User: Which surface does this 64-residue minibinder cover on its target, a Halobacterial output domain-containing protein from Halobacteria?

Target: MGTRVHLDDWDAVREQLRRFGESGDVTADGERIRVEFGSAHVDVSRTGRVSTGMPLHDFEQDEPVDLVVDHESGSLTVEGDDVSYTFRRPGG

Starting binder: GINPEEVRITLEFPDGNVITIKPARMSPEKLDRLLERLGRNSDVYAEKLAEMKRQYDEFWRRLQ

Backbone model:
């Protein structure tokens, strides 16, 4: 069960990613948020660009883009219209 | 029958990360670009990427 936020609501995105990354390191500026757990990471830009470690370095979604954050299961899903990518937080 | 808009093809990587596509919404050109980008990063995933392509092609074959 997860919380859905849209990239247009950047404050909500920041809050969800901060919570998601509490067990790791969260770095943010006004345009990008990076969440790291050791060597694993995910970057989310305000423009909808999502970057992770392997295998997907630079993943641009078509509009609209939502993030679904499930803090209990430790998953972050970037949902586009035709493709979605789920990042699993190491350790849950 | 199955509603084509409800079909998902899911590819799970060893680290637990997952890519899911909606084949009814994805053009074959866009799928090819996605697979090329993913394959550029490692030959390790080549078999998984080929399997996603096979499932995509089968989806459209079955709709014919």
């Amino acid at each position: 069960m997860g919380t859905r936020v849209h990239l247009d609501d950047w404050d909500a995105v920041r809050e969800q990613l901060r919570r998601f990354g509490e067990s790791g390191d969260v770095t943010a500026d006004g345009e990008r948020i990076r969440v790291e757990f050791g060597s694993a990471h995910v970057d989310v830009s305000r423009t909808g660009r999502v970057s992770t470690g392997m295998p997907l370095h630079d993943f641009e979604q078509d509009e609209p883009v939502d993030l679904v954050v499930d803090h209990e299961s430790g998953s972050l899903t970037v949902e586009g219209d035709d493709v979605s990518y789920t990042f699993r937080r190491p350790g849950g | 029958g199955i509603n084509p808009e409800e079909v998902r093809i899911t590819l799970e990587f060893p680290d637990g990360n997952v890519i899911t596509i909606k084949p009814a919404r994805m053009s074959p050109e866009k799928l090819d670009r996605l697979l090329e980008r993913l394959g550029r990063n490692s030959d390790v995933y080549a078999e998984k990427l080929a399997e996603m392509k096979r499932q995509y092609d089968e989806f459209w074959r079955r709709l014919q």

Advisor: It covers two stretches of the target, roughly P55 to F59 and D81 to R88, each part strand and part loop. The binder's second strand pairs with the latter stretch, while its first helix and the following loop lie over the former. All structures and changes in binding described here are computed predictions, not laboratory measurements. Each trial is compared with the parent, meaning the best design so far.

User: Binder N41, in the loop after the first helix, rests against target H57. Hypothetically, would N41→S make binding worse or better?

Advisor: Neither, by the prediction, so the parent stays. Serine hydrogen-bonds to the backbone of target L56 and H57 and touches L56. One small polar side chain seems to stand in for another, with different contacts of similar value.

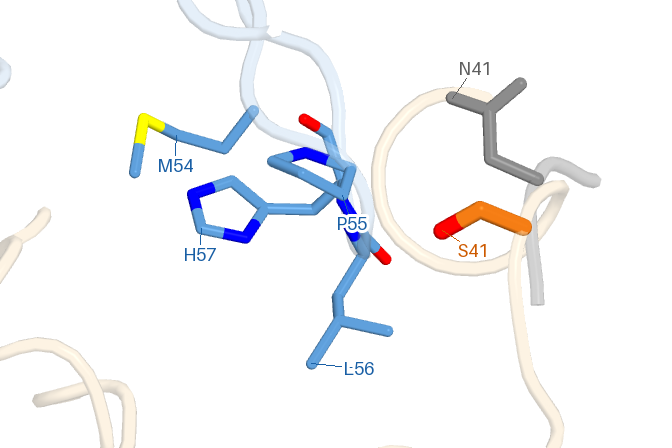
N41→S beside target M54, P55, L56 and H57, with the old side chain gray, the new one orange and target residues blue. These views use one predicted model apiece and draw its polar contacts as dashes; the text counts only contacts that most of the models share.

User: Binder I21, on the second strand, sits against target V83. Would I21→W strengthen the grip?

Advisor: No, the predicted grip weakens, and isoleucine stays. Tryptophan only grazes target D82 and V83. Nearby, binder R25 loses its contact and salt bridge with target D81, and binder M26 leaves target D82. The bulky ring probably fits poorly and displaces the adjoining loop.

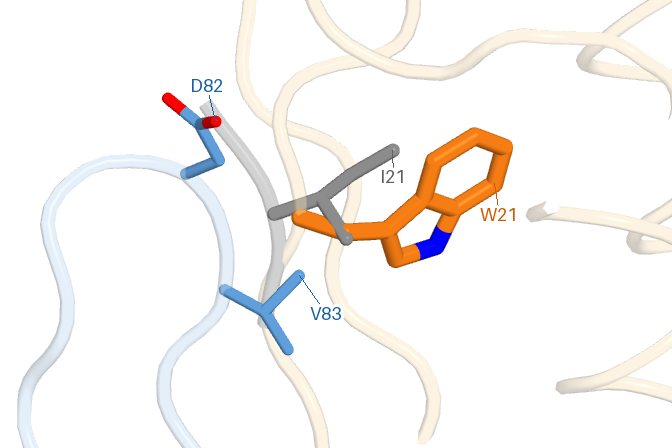
I21→W beside target D82 and V83.

User: Back at binder N41, next to target H57, should I prioritize N41→K when choosing which binders to make?

Advisor: Yes, predicted binding rises, and this becomes the parent. Lysine lies along target L56, H57 and D58, hydrogen-bonds to the M54 backbone and forms a salt bridge with D58. Binder S42 also gains contact with target L56. Lysine likely helps through its reach and positive charge, which asparagine and serine both lack.

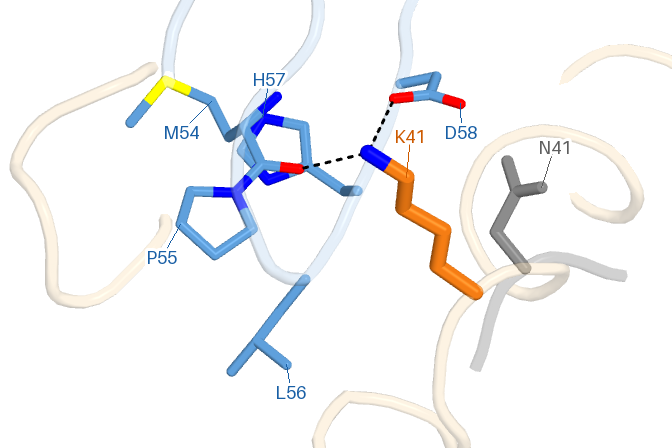
N41→K with target M54, P55, L56, H57 and D58.

User: Binder R37, on the first helix, just brushes target D58 and E60. How would R37→V change engagement with the target?

Advisor: It strengthens the modelled engagement and is carried forward. Valine settles against target D58, F59 and E60. Binder R40 gains a contact and salt bridge with target D58, and binder K30 a hydrogen bond to target Q61, though binder K41 loses touch with target H57. Arginine looks a natural partner for two acids, but it hardly engages them here. A compact side chain may let the helix seat more snugly, leaving charge pairing to its neighbours.

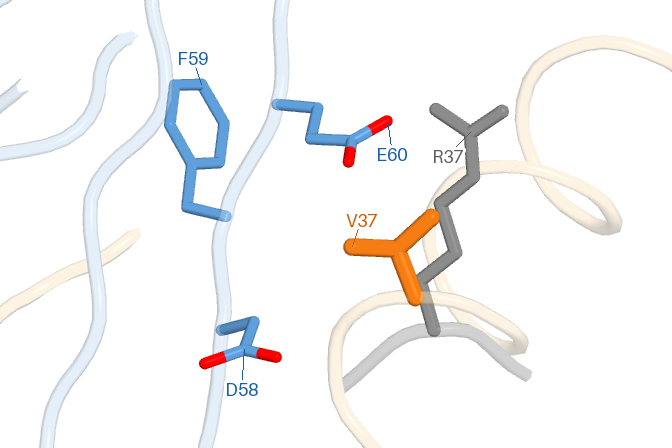
R37→V beside target D58, F59 and E60.

User: Binder I19, on the second strand, touches target F59, V83 and Y85 in this parent. Would I19→V hypothetically bind worse or better?

Advisor: Predicted binding is about the same, so isoleucine remains. Valine, one carbon smaller, makes only glancing contact with target V83, S84 and Y85. The site appears to tolerate looser packing from a side chain that is still hydrophobic.

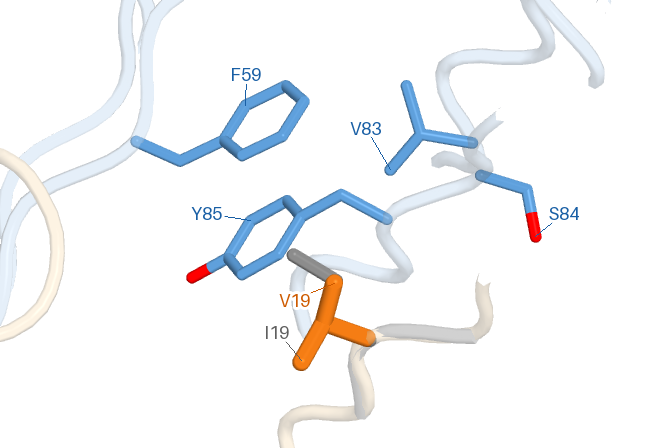
I19→V among target F59, V83, S84 and Y85.

User: Binder P14 sits in a loop and has no consistent contact with the target. Would P14→L tighten the binder's hold?

Advisor: Yes, the computed hold is stronger, and the change joins the parent. Leucine has no consistent target contact either, so direct contacts do not explain the gain. Elsewhere, binder L38 meets target F59 and binder K41 and Y45 meet target H57, while binder N17 loses contact with target M54. Proline restricts the backbone, so replacing it may let the binder settle differently.

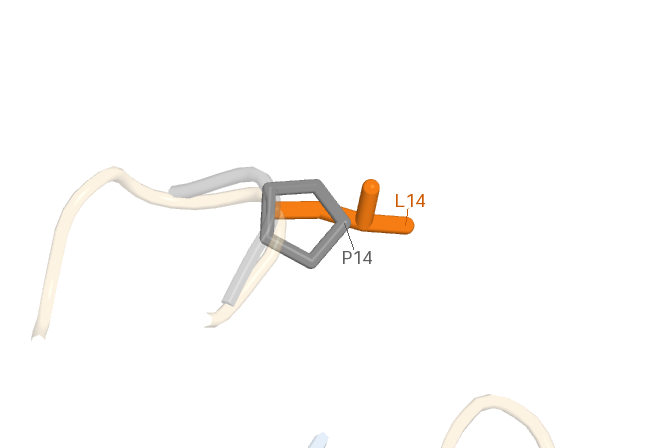
P14→L, with no target residue near enough to be drawn.

User: Binder loop residue R25 touches target D81 and D82, with a salt bridge to D81. Does R25→K deserve priority?

Advisor: There is no particular reason to favor it, as expected binding is essentially unchanged. The parent keeps arginine. Lysine preserves both contacts and the salt bridge, which probably makes the two interchangeable here.

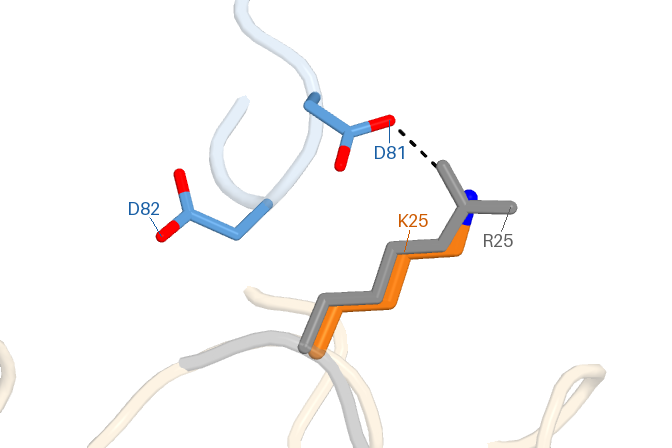
R25→K beside target D81 and D82.

User: Binder K41 lies along target L56, H57 and D58, bonding to the M54 backbone and pairing with the D58 charge. What would K41→W do to engagement?

Advisor: It weakens predicted engagement sharply, so lysine stays. No reliable bound arrangement emerges, which leaves the new contacts unknown. Losing the charge is unlikely to be the whole cause, since asparagine and serine are accommodated here. The broad, rigid ring may not fit where a slender chain does.

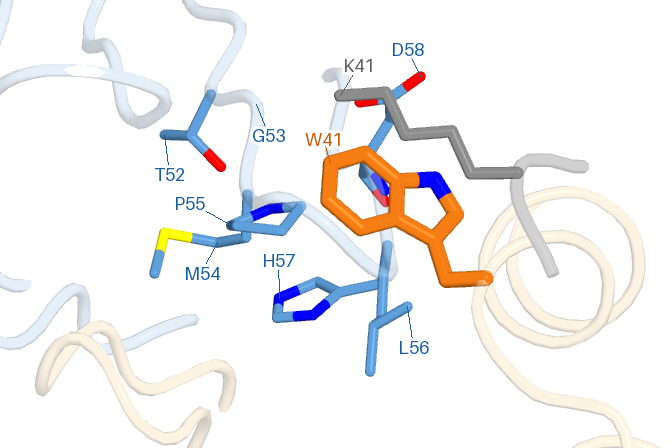
K41→W laid onto the parent's pose, with target residues T52 through D58.

User: Binder V18, on the second strand, shares a backbone hydrogen bond with target T86. In principle, would V18→H be worse or better?

Advisor: Neither is predicted, and the parent stands. Histidine keeps the backbone bond and adds another hydrogen bond and packing with target T86. Binder M26 gains contact with target V83, while binder N17 stops packing against target Y85. Extra contacts need not bring a net gain, and the backbone pairing seems to be what counts here.

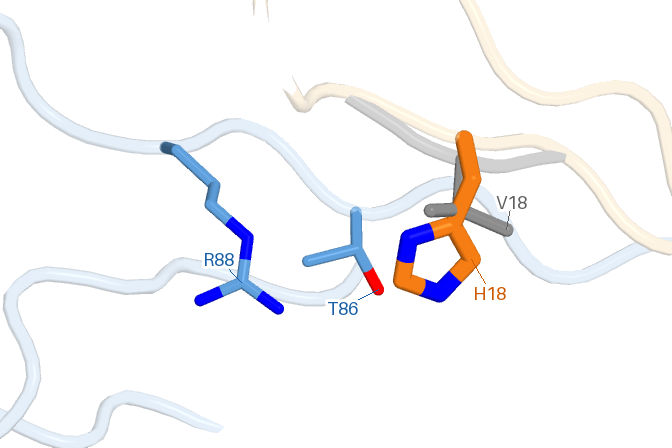
V18→H beside target T86 and R88.

User: Binder F13, on the first strand, leans on target H57. Would F13→Y give a firmer grip?

Advisor: No, the modelled grip is weaker, so phenylalanine is retained. Tyrosine still touches target H57, binder N17 gains a hydrogen bond to that histidine, and binder M26 reaches target V83. However, binder D15, I19 and Y45 lose their contacts with target M54, Y85 and H57, respectively. Accommodating the added hydroxyl may disturb the surrounding packing.

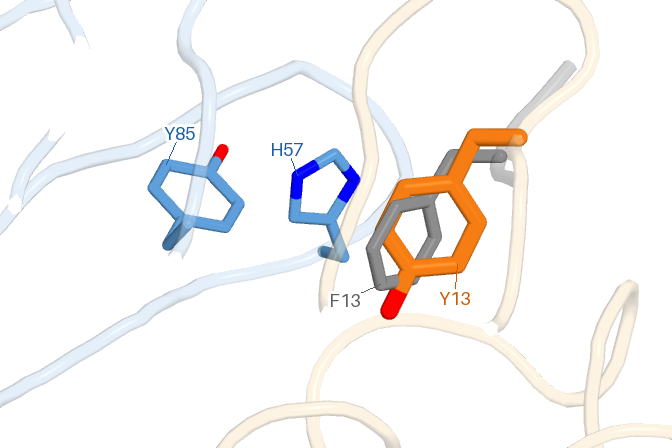
F13→Y near target H57 and Y85.

User: Binder N17, on the second strand, nestles among target H57, Y85, T86 and F87, hydrogen-bonding to Y85 and the R88 backbone. Should N17→Y be high on my list to make?

Advisor: No, move it down, because predicted binding falls steeply. Asparagine stays. The variant cannot be placed on the target with confidence, so any reason is tentative. Tyrosine is probably too large for this niche and unable to reproduce the small amide's hydrogen bonds.

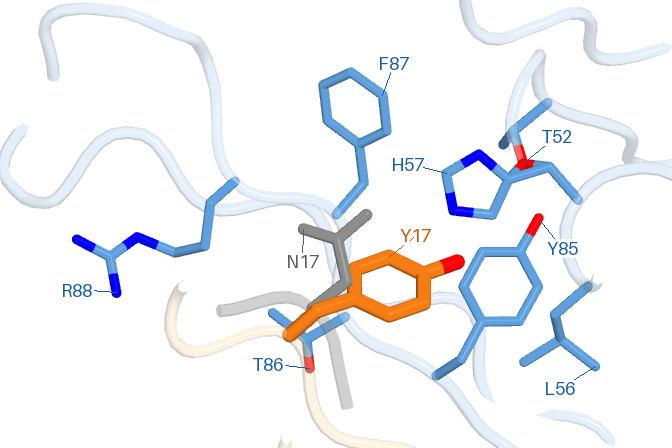
N17→Y with target residues including H57, Y85, T86, F87 and R88.

User: Returning to binder V18 and its backbone bond with target T86, how would V18→S affect engagement?

Advisor: It leaves computed engagement about level, and valine remains. Serine keeps the backbone bond, although binder N17 again stops packing against target Y85. Valine, histidine and serine all fare alike, suggesting that this position contributes mainly through its main chain.

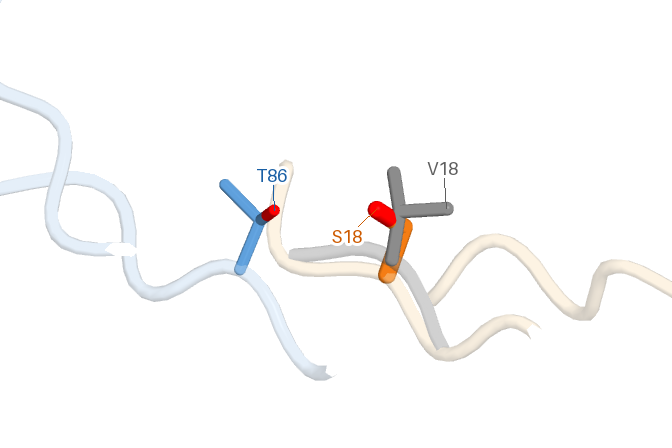
V18→S beside target T86.

User: Binder R25 contacts target D82 and forms a salt bridge with D81. Hypothetically, is R25→D worse or better for binding?

Advisor: It is predicted to be neither, so the parent is unchanged. Aspartate still touches target D82 but gives up D81, and binder I21 loses contact with target V83. Since even reversing the charge is tolerated, this salt bridge probably contributes little, perhaps because water screens it.

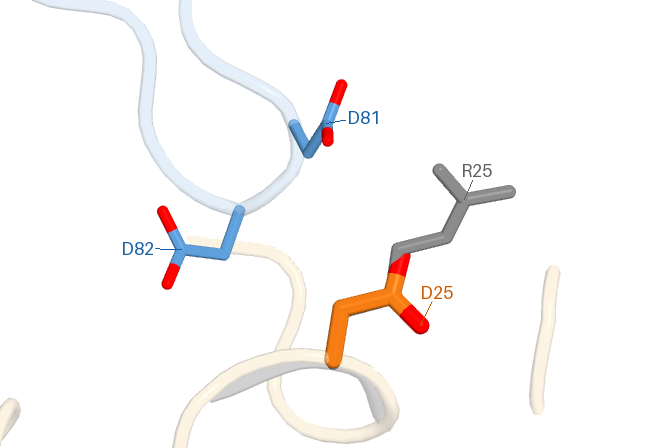
R25→D beside target D81 and D82.

User: Binder I19 lies against target F59, V83 and Y85. Would I19→T strengthen the binder's grip?

Advisor: No, the expected grip is far weaker, and isoleucine is kept. Threonine only skims target V83, S84 and Y85. Binder I21, L38 and S42 lose contact with target V83, F59 and L56, respectively. There are gains too: the binder's G16 backbone bonds to target R88, binder R25 bonds to the target's D81 backbone, and binder M26 touches target V83. Valine is similar in size and makes equally light contact without this penalty, so the likely problem is a polar hydroxyl in a hydrophobic patch.

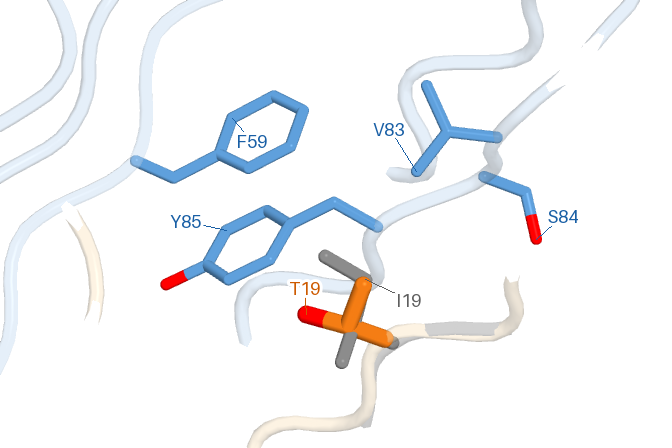
I19→T among target F59, V83, S84 and Y85.

User: Binder M26, in the loop before the first helix, touches target D82. Should I put M26→I ahead of the parent?

Advisor: Nothing argues for that, since modelled binding holds steady, and methionine stays. Isoleucine keeps the contact with target D82, and binder L34 gains one with target V83. Either hydrophobic side chain seems adequate.

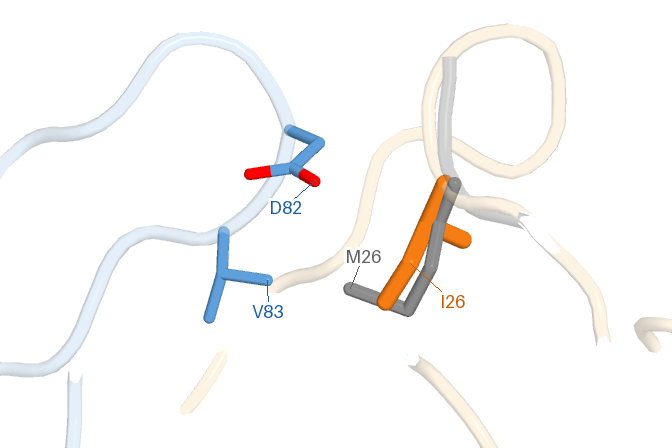
M26→I near target D82 and V83.

User: Binder T20, on the second strand, pairs backbone to backbone with target S84. How would T20→R alter engagement?

Advisor: Predicted engagement stays much the same, so the change is not carried forward. Arginine keeps that hydrogen bond and adds no contact. Side chains alternate faces along a strand, so binder positions 18 and 20 probably point away from the packing that involves 17, 19 and 21.

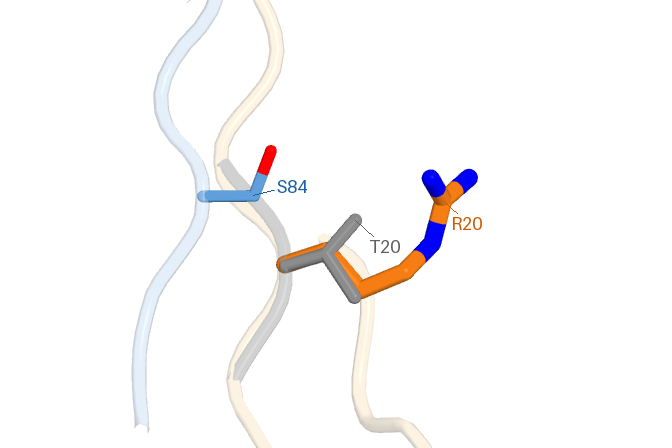
T20→R beside target S84.

User: Which design comes out best overall?

Advisor: The one carrying P14→L/R37→V/N41→K, which is predicted to bind far better than the starting binder and has a confidently modelled interface.

Its sequence: GINPEEVRITLEFLDGNVITIKPARMSPEKLDRLLEVLGRKSDVYAEKLAEMKRQYDEFWRRLQ

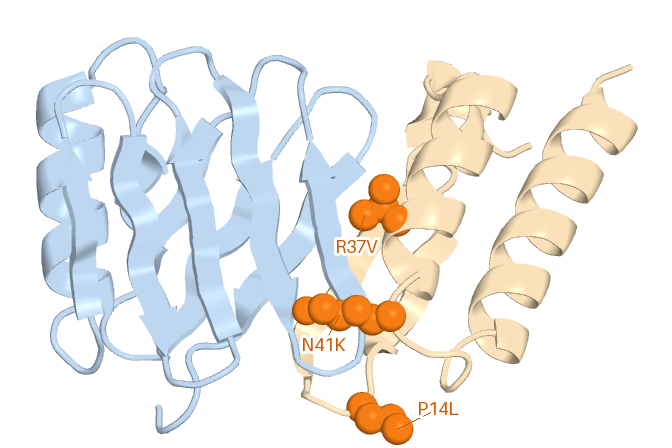
The whole final complex, with the target pale blue, the binder pale orange and the side chains of P14→L/R37→V/N41→K as orange spheres.

User: What does this target want from a binder?

Advisor: The predictions favor a strand whose backbone, at binder positions 18, 20 and 22, pairs with target T86, S84 and D82. Between those positions, they favor a small hydrogen-bonding amide at 17 and medium-sized aliphatic side chains at 19 and 21, facing the patch formed by target F59, V83 and Y85.

Along target M54 to E60, they favor binder phenylalanine at 13, compact valine at 37 and a long, positive lysine at 41, with binder R40 and K41 both pairing with target D58. Leucine is preferred to proline at binder position 14, apparently for indirect reasons. Binder positions 18, 20, 25 and 26 tolerate the changes tried.

The predictions argue against large aromatic rings at binder positions 17, 21 and 41 and against hydroxyl groups at 13 and 19, with the heaviest penalties at 17, 19 and 41.